Residue swaps in a nanobody designed against a flagellar hook-length control protein-like domain

Target, a flagellar hook-length control protein-like C-terminal domain-containing protein from Pseudomonadota (possibly one domain of it): MFMRGARVTFTNELMKNSVVSFMSQNTDLRNDMMLTFRVHLSDNALLLVQLFPSEGEAAEYDKGVAPLVEQIRDMGAKIDMLSGDSSHFKVAGDLRLNQLHGEAR

Starting nanobody (VHH): QVQLQESGGGLVQAGGSLRLSCVASGRIDSDVIMVWFRQAPGKERKFVAAIIEDKTDYAESVKGRFTISRDNAKNTVHLQMNSLKPEDTAVYYCHSFSLGGLLSYWGKGTQVTVSS

This is the structural model for those sequences.
């Protein structure tokens, strides 16, 4: 399994919230992404976390979202990319997908 | 292609007011973020204010002094600037970003000069 992360600092909270909403509707769980969530570090900053089956699926996702990333940078956002193999991942025995925030039924 | 045209800049004394306008050549859809940026000589472009639908946000340095608003019937965004300071001197740029199309456009800018 391959872990992707990014620390993103936007110029303002409205831009952060709008981009997060767009990603939730359009880019989350694409390219066999297994899991995604965001940590809101401040009003205008977040840590994005994504889990893929392998580096190959993450690379295809990156190609697909390159236009979004380019526009976010043009608006003055700072993006620090993080990646690596995951070595330890546990799921609670009774965890269900409909317990996750933003799931549709 | 959308074109943006700013107007309303000029020279004003400290404590004065100006109202900037940004007119879009096409319809501004509900998923479009309209943003004012400013750039002082020799400095990086900085965020001033943003609006999408009825939601607004402001840089801390302008909160309480500047108000962004939108007139959808005229495809226009305004920036009301009150209690102007010499530090507000800059070229002010209008920017639009379409989330649905991943497209952005920049205006050519309008000069605001605040004299002490």
């Amino acid at each position: 399994m391959f872990m992707r992360g990014a620390r993103v600092t936007f110029t303002n909270e409205l831009m952060k919230n709008s981009v997060v909403s767009f990603m939730s509707q359009n880019t989350d769980l694409r390219n066999d992404m297994m899991l995604t969530f965001r940590v809101h570090l401040s009003d205008n900053a977040l840590l994005l976390v994504q889990l893929f089956p392998s580096e190959g699926e993450a690379a295809e996702y990156d190609k697909g979202v390159a236009p979004l990333v380019e526009q976010i940078r043009d608006m003055g956002a700072k993006i620090d990319m993080l990646s690596g193999d995951s070595s330890h991942f546990k799921v609670a025995g009774d965890l269900r997908l409909n317990q996750l925030h933003g799931e549709a039924r | 292609q959308v074109q943006l045209q700013e107007s309303g800049g000029g020279l004003v004394q400290a404590g004065g007011s100006l109202r900037l306008s940004c007119v879009a050549s096409g319809r501004i859809d509900s998923d479009v973020i309209m943003v004012w940026f400013r750039q002082a000589p020799g400095k990086e472009r900085k965020f001033v204010a943003a609006i999408i639908e009825d939601k607004t946000d402001y840089a801390e340095s302008v909160k309480g002094r500047f108000t962004i608003s939108r007139d959808n019937a005229k495809n226009t965004v305004h920036l009301q600037m009150n209690s102007l300071k010499p530090e507000d001197t800059a070229v002010y740029y209008c920017h639009s970003f379409s989330l649905g199309g991943l497209l952005s456009y920049w205006g050519k800018g309008t000069q605001v000069t605040v004299s002490s």

Residues are numbered sequentially along each chain, without an antibody scheme. The target site has two helical stretches, one bearing Glu13, Leu14, Met15, Ser18, Val19 and Phe22, the other Pro67, Leu68, Gln71, Ile72, Asp74 and Met75. A loop adds Thr11 and Asn12.

Each variant is made from, and compared with, the best design so far, called the parent sequence. All structures and binding effects are computed, not measured, and may be mistaken.

(1) L102V is predicted to be harmful. Binder Leu102, in CDR3, lies against target Phe22, Pro67 and Leu68, bridging both helices. The variant has no reliable binding geometry; valine, though hydrophobic, may be too short to span this patch.

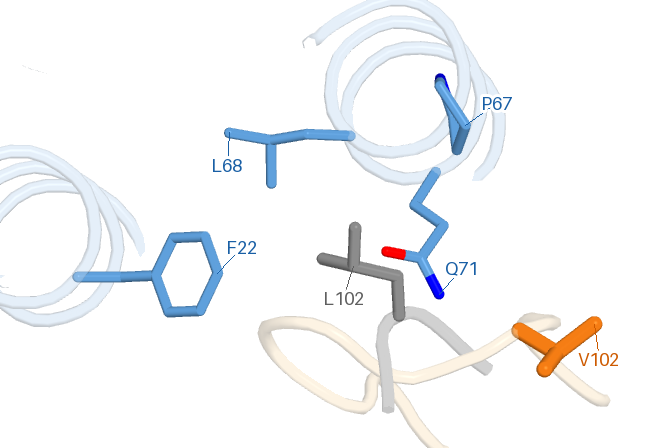
L102V beside target Phe22, Pro67, Leu68 and Gln71, with the old side chain gray, the new one orange and target residues blue. Here and below, any dashes link polar atoms that lie close in one sampled model; a bond that most other predictions lack is treated as absent in the text.

(2) I52S with D57N, both in CDR2, comes out behind in the prediction. Binder Ile52 contacts target Leu14, while binder Asp57 hydrogen-bonds to the backbone of target Glu13 and Leu14. Asparagine removes a like charge near Glu13 but may accept those bonds less well, and serine gives up nonpolar surface. The new contacts are uncertain, and either swap could be responsible.

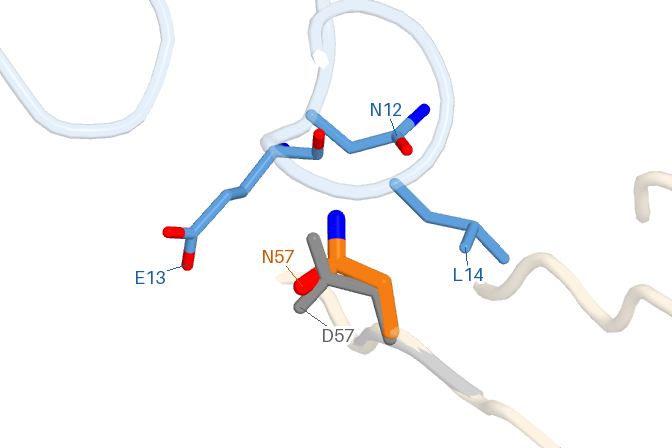
D57N overlaid on the parent pose, near target Asn12, Glu13 and Leu14.

(3) K55I with D57V is expected to reduce affinity. In the parent sequence, CDR2 Lys55 rests against target Leu14. Adding hydrophobic groups there looks reasonable, but a valine side chain cannot reproduce the hydrogen bonds of binder Asp57, which may be why the variant cannot be placed reliably.

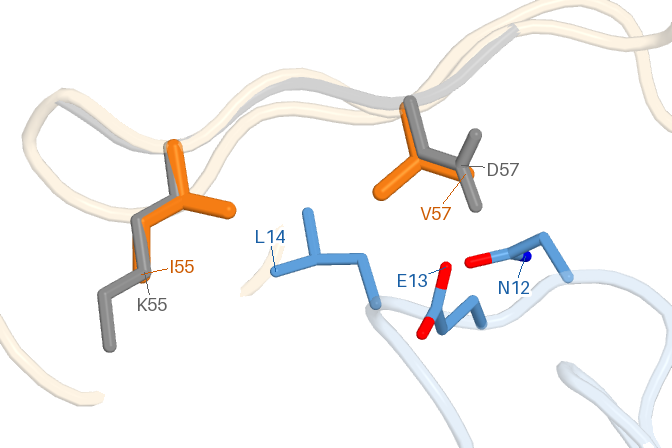
K55I and D57V overlaid on the parent pose, near target Asn12, Glu13 and Leu14.

(4) I52N with K55G is predicted to be harmless but brings no gain, and is not kept. Binder Asn52 still meets target Leu14, whereas Gly55 only grazes it. Binder Asp57 and Ser104 lose hydrogen bonds to target Leu14 and Gln71, respectively, while the backbone of binder Leu103 gains one to Gln71. Neither replaced side chain appears essential.

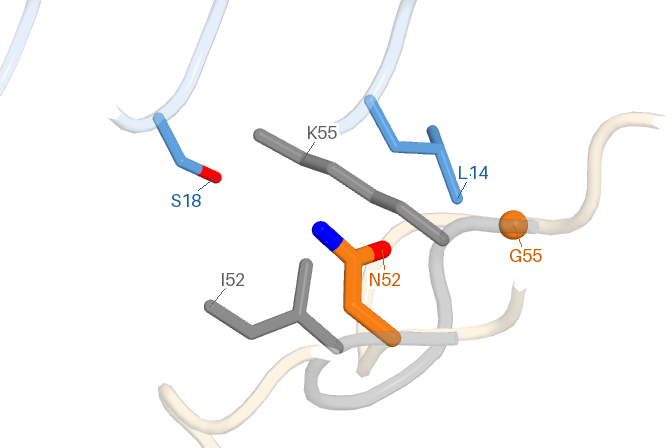
I52N and K55G beside target Leu14 and Ser18.

(5) I52F with L102H is disfavored by the calculation, and its contacts are unresolved. Histidine brings polarity to where binder Leu102 covers target Phe22, Pro67 and Leu68, while phenylalanine adds bulk beside target Leu14. Either could spoil the fit.

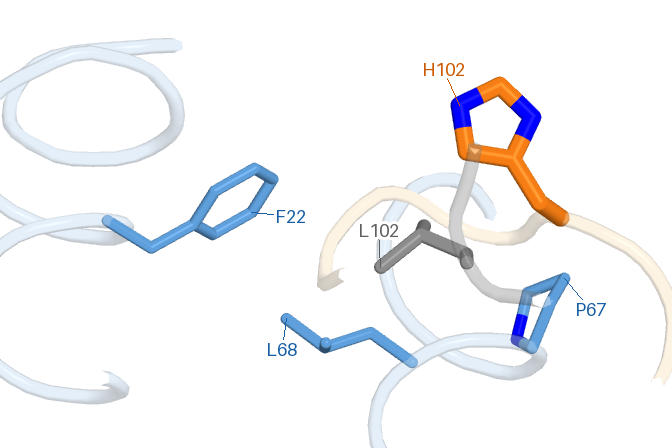
L102H beside target Phe22, Pro67 and Leu68.

(6) For D57N with L99E, the prediction is reduced affinity. Binder Leu99, in CDR3, sits against target Ser18 and Phe22, where partly burying a glutamate charge would probably be costly. No dependable pose emerges, and that cost cannot be separated from the loss of binder Asp57.

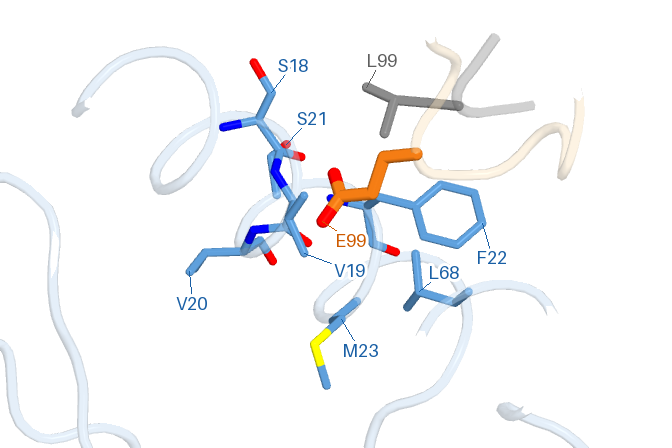
L99E overlaid on the parent pose, with target residues including Ser18, Val19, Phe22 and Leu68.

(7) L99G alone is predicted to be harmful. Glycine deletes the side chain that meets target Ser18 and Phe22, and the binding mode becomes uncertain. This suggests that the leucine supplies useful packing, although glycine may also loosen CDR3.

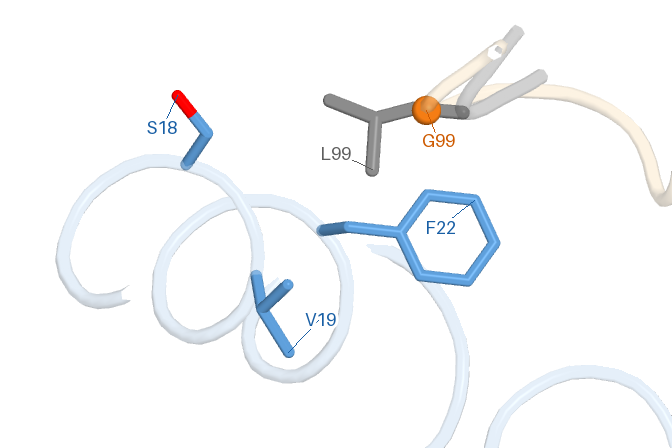
L99G overlaid on the parent pose, near target Ser18, Val19 and Phe22.

(8) L102V with S104L falls behind in the prediction, without a settled pose. Binder Ser104, in CDR3, hydrogen-bonds to target Gln71 and Asp74, which a leucine side chain cannot do. Since L102V is already disfavored alone, the part played by S104L remains unknown.

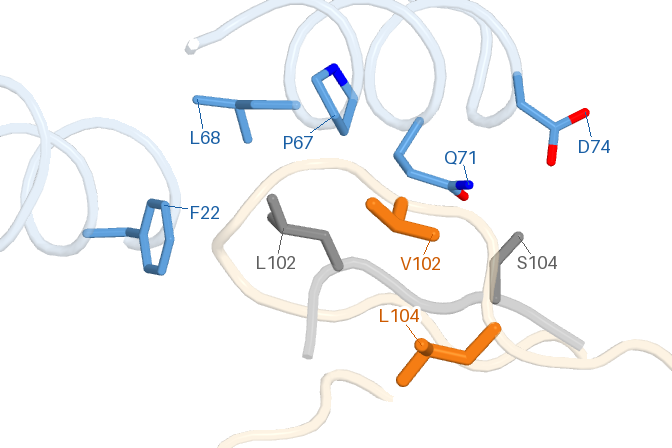
L102V and S104L overlaid on the parent pose, near target Phe22, Pro67, Leu68, Gln71 and Asp74.

(9) I52F with S104A is expected to reduce affinity. Alanine lacks the hydroxyl that serine offers target Gln71 and Asp74, and phenylalanine may crowd target Leu14. Both variants containing I52F are disfavored, but neither isolates it or yields trustworthy contacts.

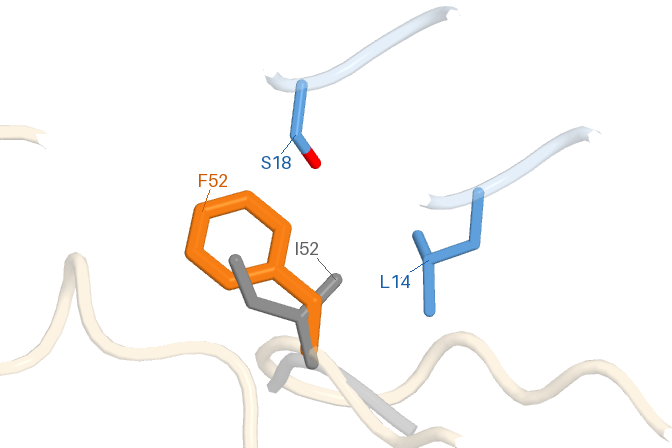
I52F beside target Leu14 and Ser18.

(10) I33L with I52M comes out ahead in the prediction and becomes the parent sequence. In CDR1, Ile33 only brushes target Ser18, whereas Leu33 settles against target Leu14 and Met15. Binder Met52 makes just light contact with Leu14 and Ser18, and binder Ser104 loses its hydrogen bond to target Gln71. Hydrophobic packing thus shifts from CDR2 toward CDR1, perhaps giving a better fit, though neither swap can take the credit alone.

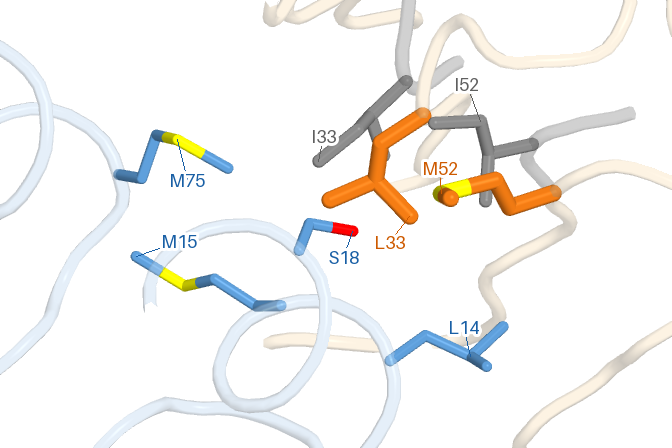
I33L and I52M beside target Leu14, Met15, Ser18 and Met75.

(11) D57I with L99A is strongly disfavored by the calculation. Binder Asp57 now hydrogen-bonds to the backbone of target Glu13 and leans on Leu14. Isoleucine cannot make that bond, and alanine offers little surface to target Ser18 and Phe22. Weakening two separate anchors could explain why no clear binding mode remains.

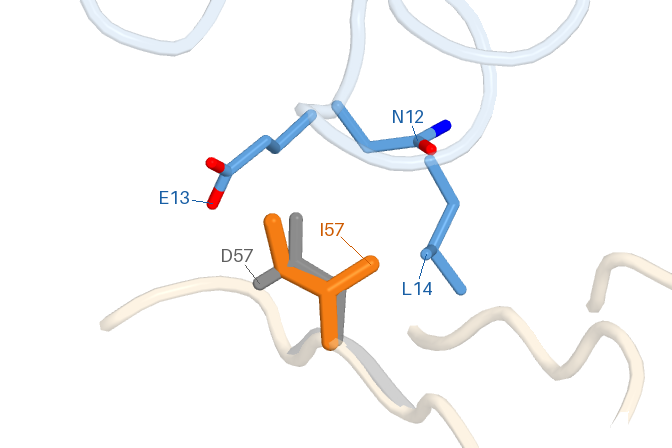
D57I overlaid on the parent pose, near target Asn12, Glu13 and Leu14.

(12) L33I with L103N comes out level in the prediction, so the parent sequence stands. The restored binder Ile33 only skims target Leu14, Met15 and Ser18, and CDR3 position 103 stays marginal to target Gln71. Looser packing at no apparent cost cautions against attributing the gain in variant 10 solely to binder Leu33.

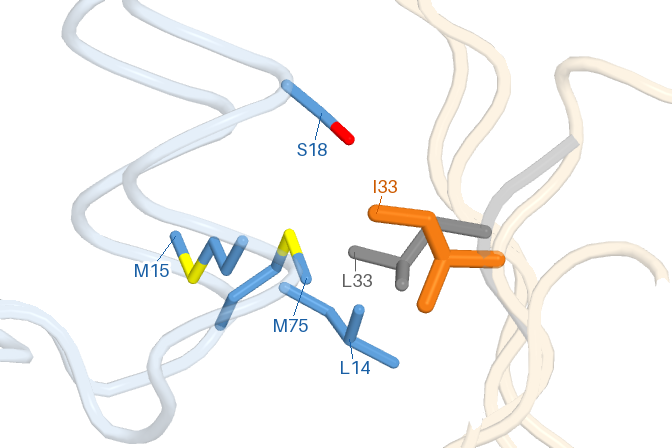
L33I beside target Leu14, Met15, Ser18 and Met75.

(13) I51L with D57L is predicted to be very harmful, leaving the pose undefined. Binder Ile51, in CDR2, hardly reaches target Leu14, so losing the bond from binder Asp57 to the target Glu13 backbone seems the likelier cause. An effect of I51L on loop shape is also possible.

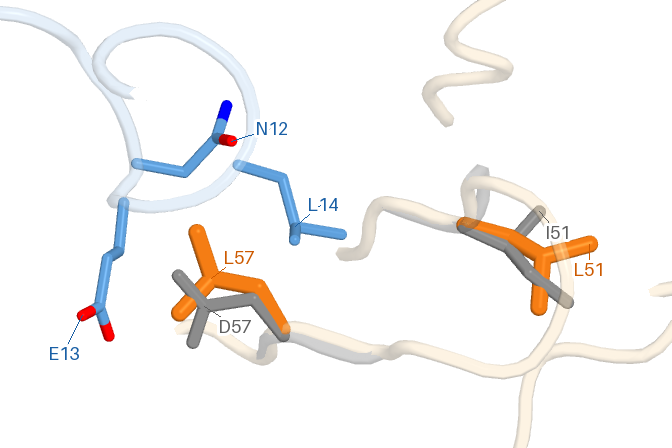
I51L and D57L overlaid on the parent pose, near target Asn12, Glu13 and Leu14.

(14) H95F with L99I, both in CDR3, is disfavored by the calculation. Binder His95 contacts target Met75, and binder Leu99 contacts target Ser18 and Phe22. Both replacements are hydrophobic, yet no reliable complex results. Shape may matter, as phenylalanine is larger than histidine and isoleucine branches nearer the backbone than leucine.

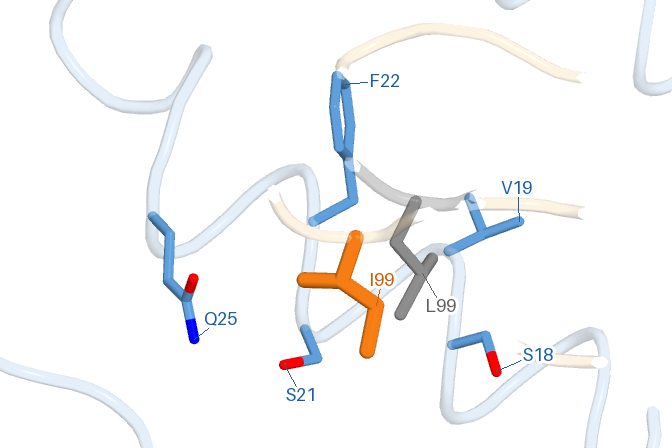
L99I beside target Ser18, Val19, Ser21, Phe22 and Gln25.

(15) F97E with S104A is expected to reduce affinity sharply. Binder Phe97, in CDR3, lies over target Gln71 and Met75, whereas binder Ser104 now has only glancing contact with target Gln71 and Asp74. The new contacts are unknown, but trading an aromatic ring for a charge beside methionine is plausibly the greater cost.

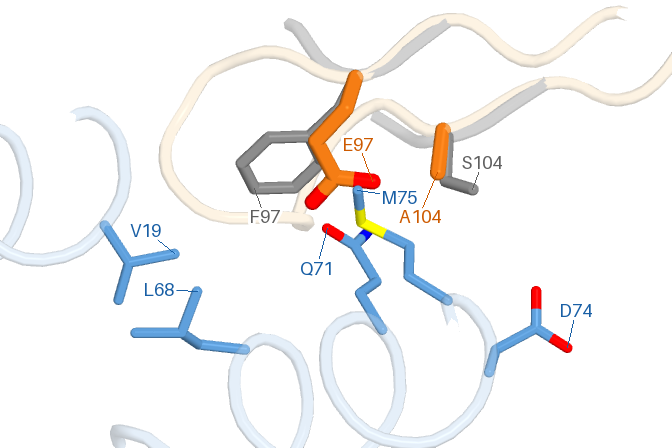
F97E and S104A overlaid on the parent pose, near target Val19, Leu68, Gln71, Asp74 and Met75.

(16) G101L with L103E, both in CDR3, is predicted to be helpful, and the pair is carried forward. Binder position 101 has no persistent target contact before or after, and position 103 remains at the fringe of target Gln71. Direct contacts do not explain the gain. Binder Ser104 recovers its hydrogen bond to Gln71, which suggests an adjustment of the loop.

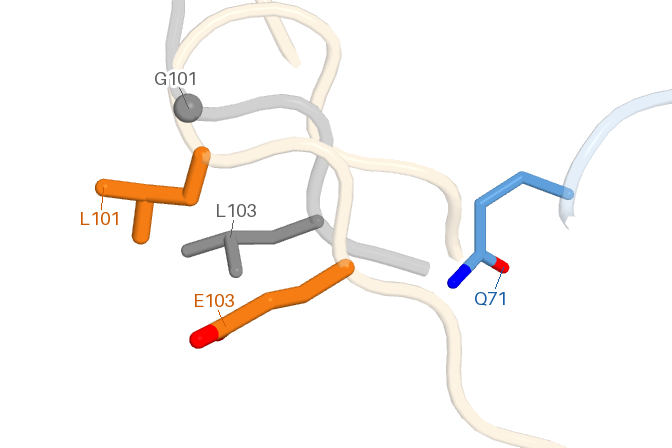
G101L and L103E, shown with target Gln71.

(17) S104G comes out far ahead in the prediction and enters the parent sequence. Binder Ser104 hydrogen-bonds to target Gln71, and Gly104 bonds to the same residue through its backbone. Having no side chain may let the main chain approach more closely or adopt a more suitable conformation. Alanine and leucine, seen here only in disfavored pairs, would not offer that freedom.

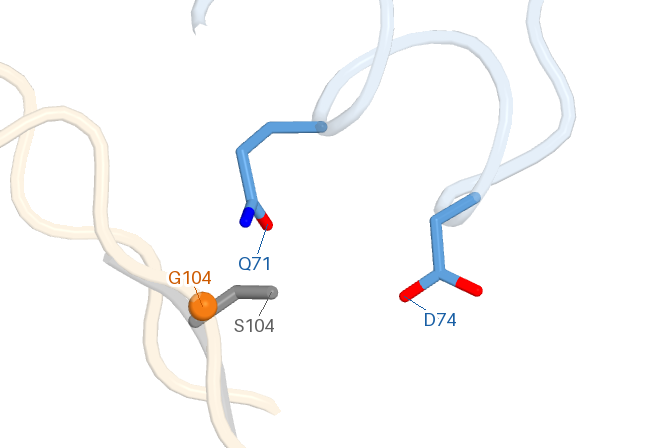
S104G beside target Gln71 and Asp74.

(18) L33E with L99R is strongly disfavored by the calculation and is not kept. Binder Leu33 covers target Leu14 and Met15, while binder Leu99 now covers target Ser18, Val19 and Phe22. The variant has no credible placement, probably because it puts charges against two largely nonpolar patches.

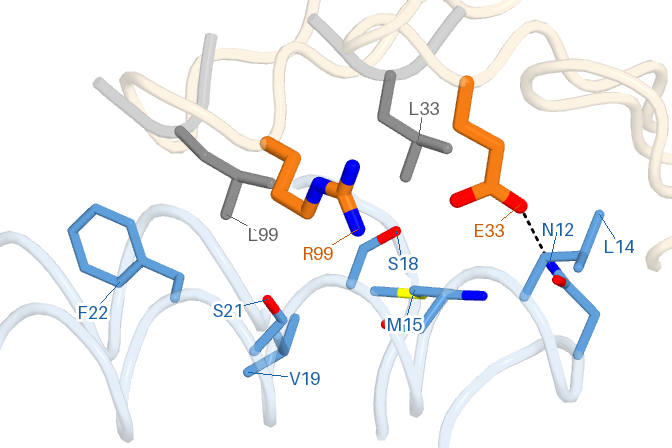
L33E and L99R beside target residues including Leu14, Met15, Ser18, Val19 and Phe22.

The best design is variant 17, which carries I33L, I52M, G101L, L103E and S104G. It is strongly favored over the starting nanobody by the calculation, although confidence in its modelled interface is only moderate.

Final sequence: QVQLQESGGGLVQAGGSLRLSCVASGRIDSDVLMVWFRQAPGKERKFVAAIMEDKTDYAESVKGRFTISRDNAKNTVHLQMNSLKPEDTAVYYCHSFSLGLLEGYWGKGTQVTVSS

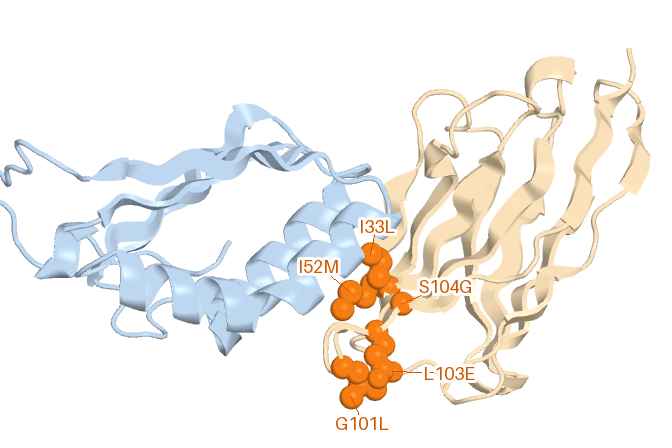
The final complex, with the target pale blue, the binder pale orange and side chains that differ from the start as orange spheres.

Against this target, the predictions favor well-shaped hydrophobic side chains across both helices. In CDR3, Leu99 covers target Ser18, Val19 and Phe22, and Leu102 spans target Phe22, Pro67 and Leu68; single swaps support both leucines. The rings of binder Phe37, His95 and Phe97 meet target Met75, and binder Leu33 meets target Leu14 and Met15, though isoleucine appears tolerable there. The framework also contributes Phe47 against target Thr11 and Asn12, and Trp106 hydrogen-bonded to target Asp74; like Phe37, these are untested.

For polar contacts, the predictions favor binder Gly104, whose backbone bonds to target Gln71, and binder Asp57, which bonds to the backbone of target Glu13 and Leu14 despite the nearby like charge. Every variant lacking that aspartate is disfavored, although each carries a second swap. Binder positions 52, 55, 101 and 103 allow some variation. The predictions argue against replacing binder Asp57, shortening Leu99 or Leu102, or, on evidence from paired swaps, placing charges at binder positions 33, 97 and 99.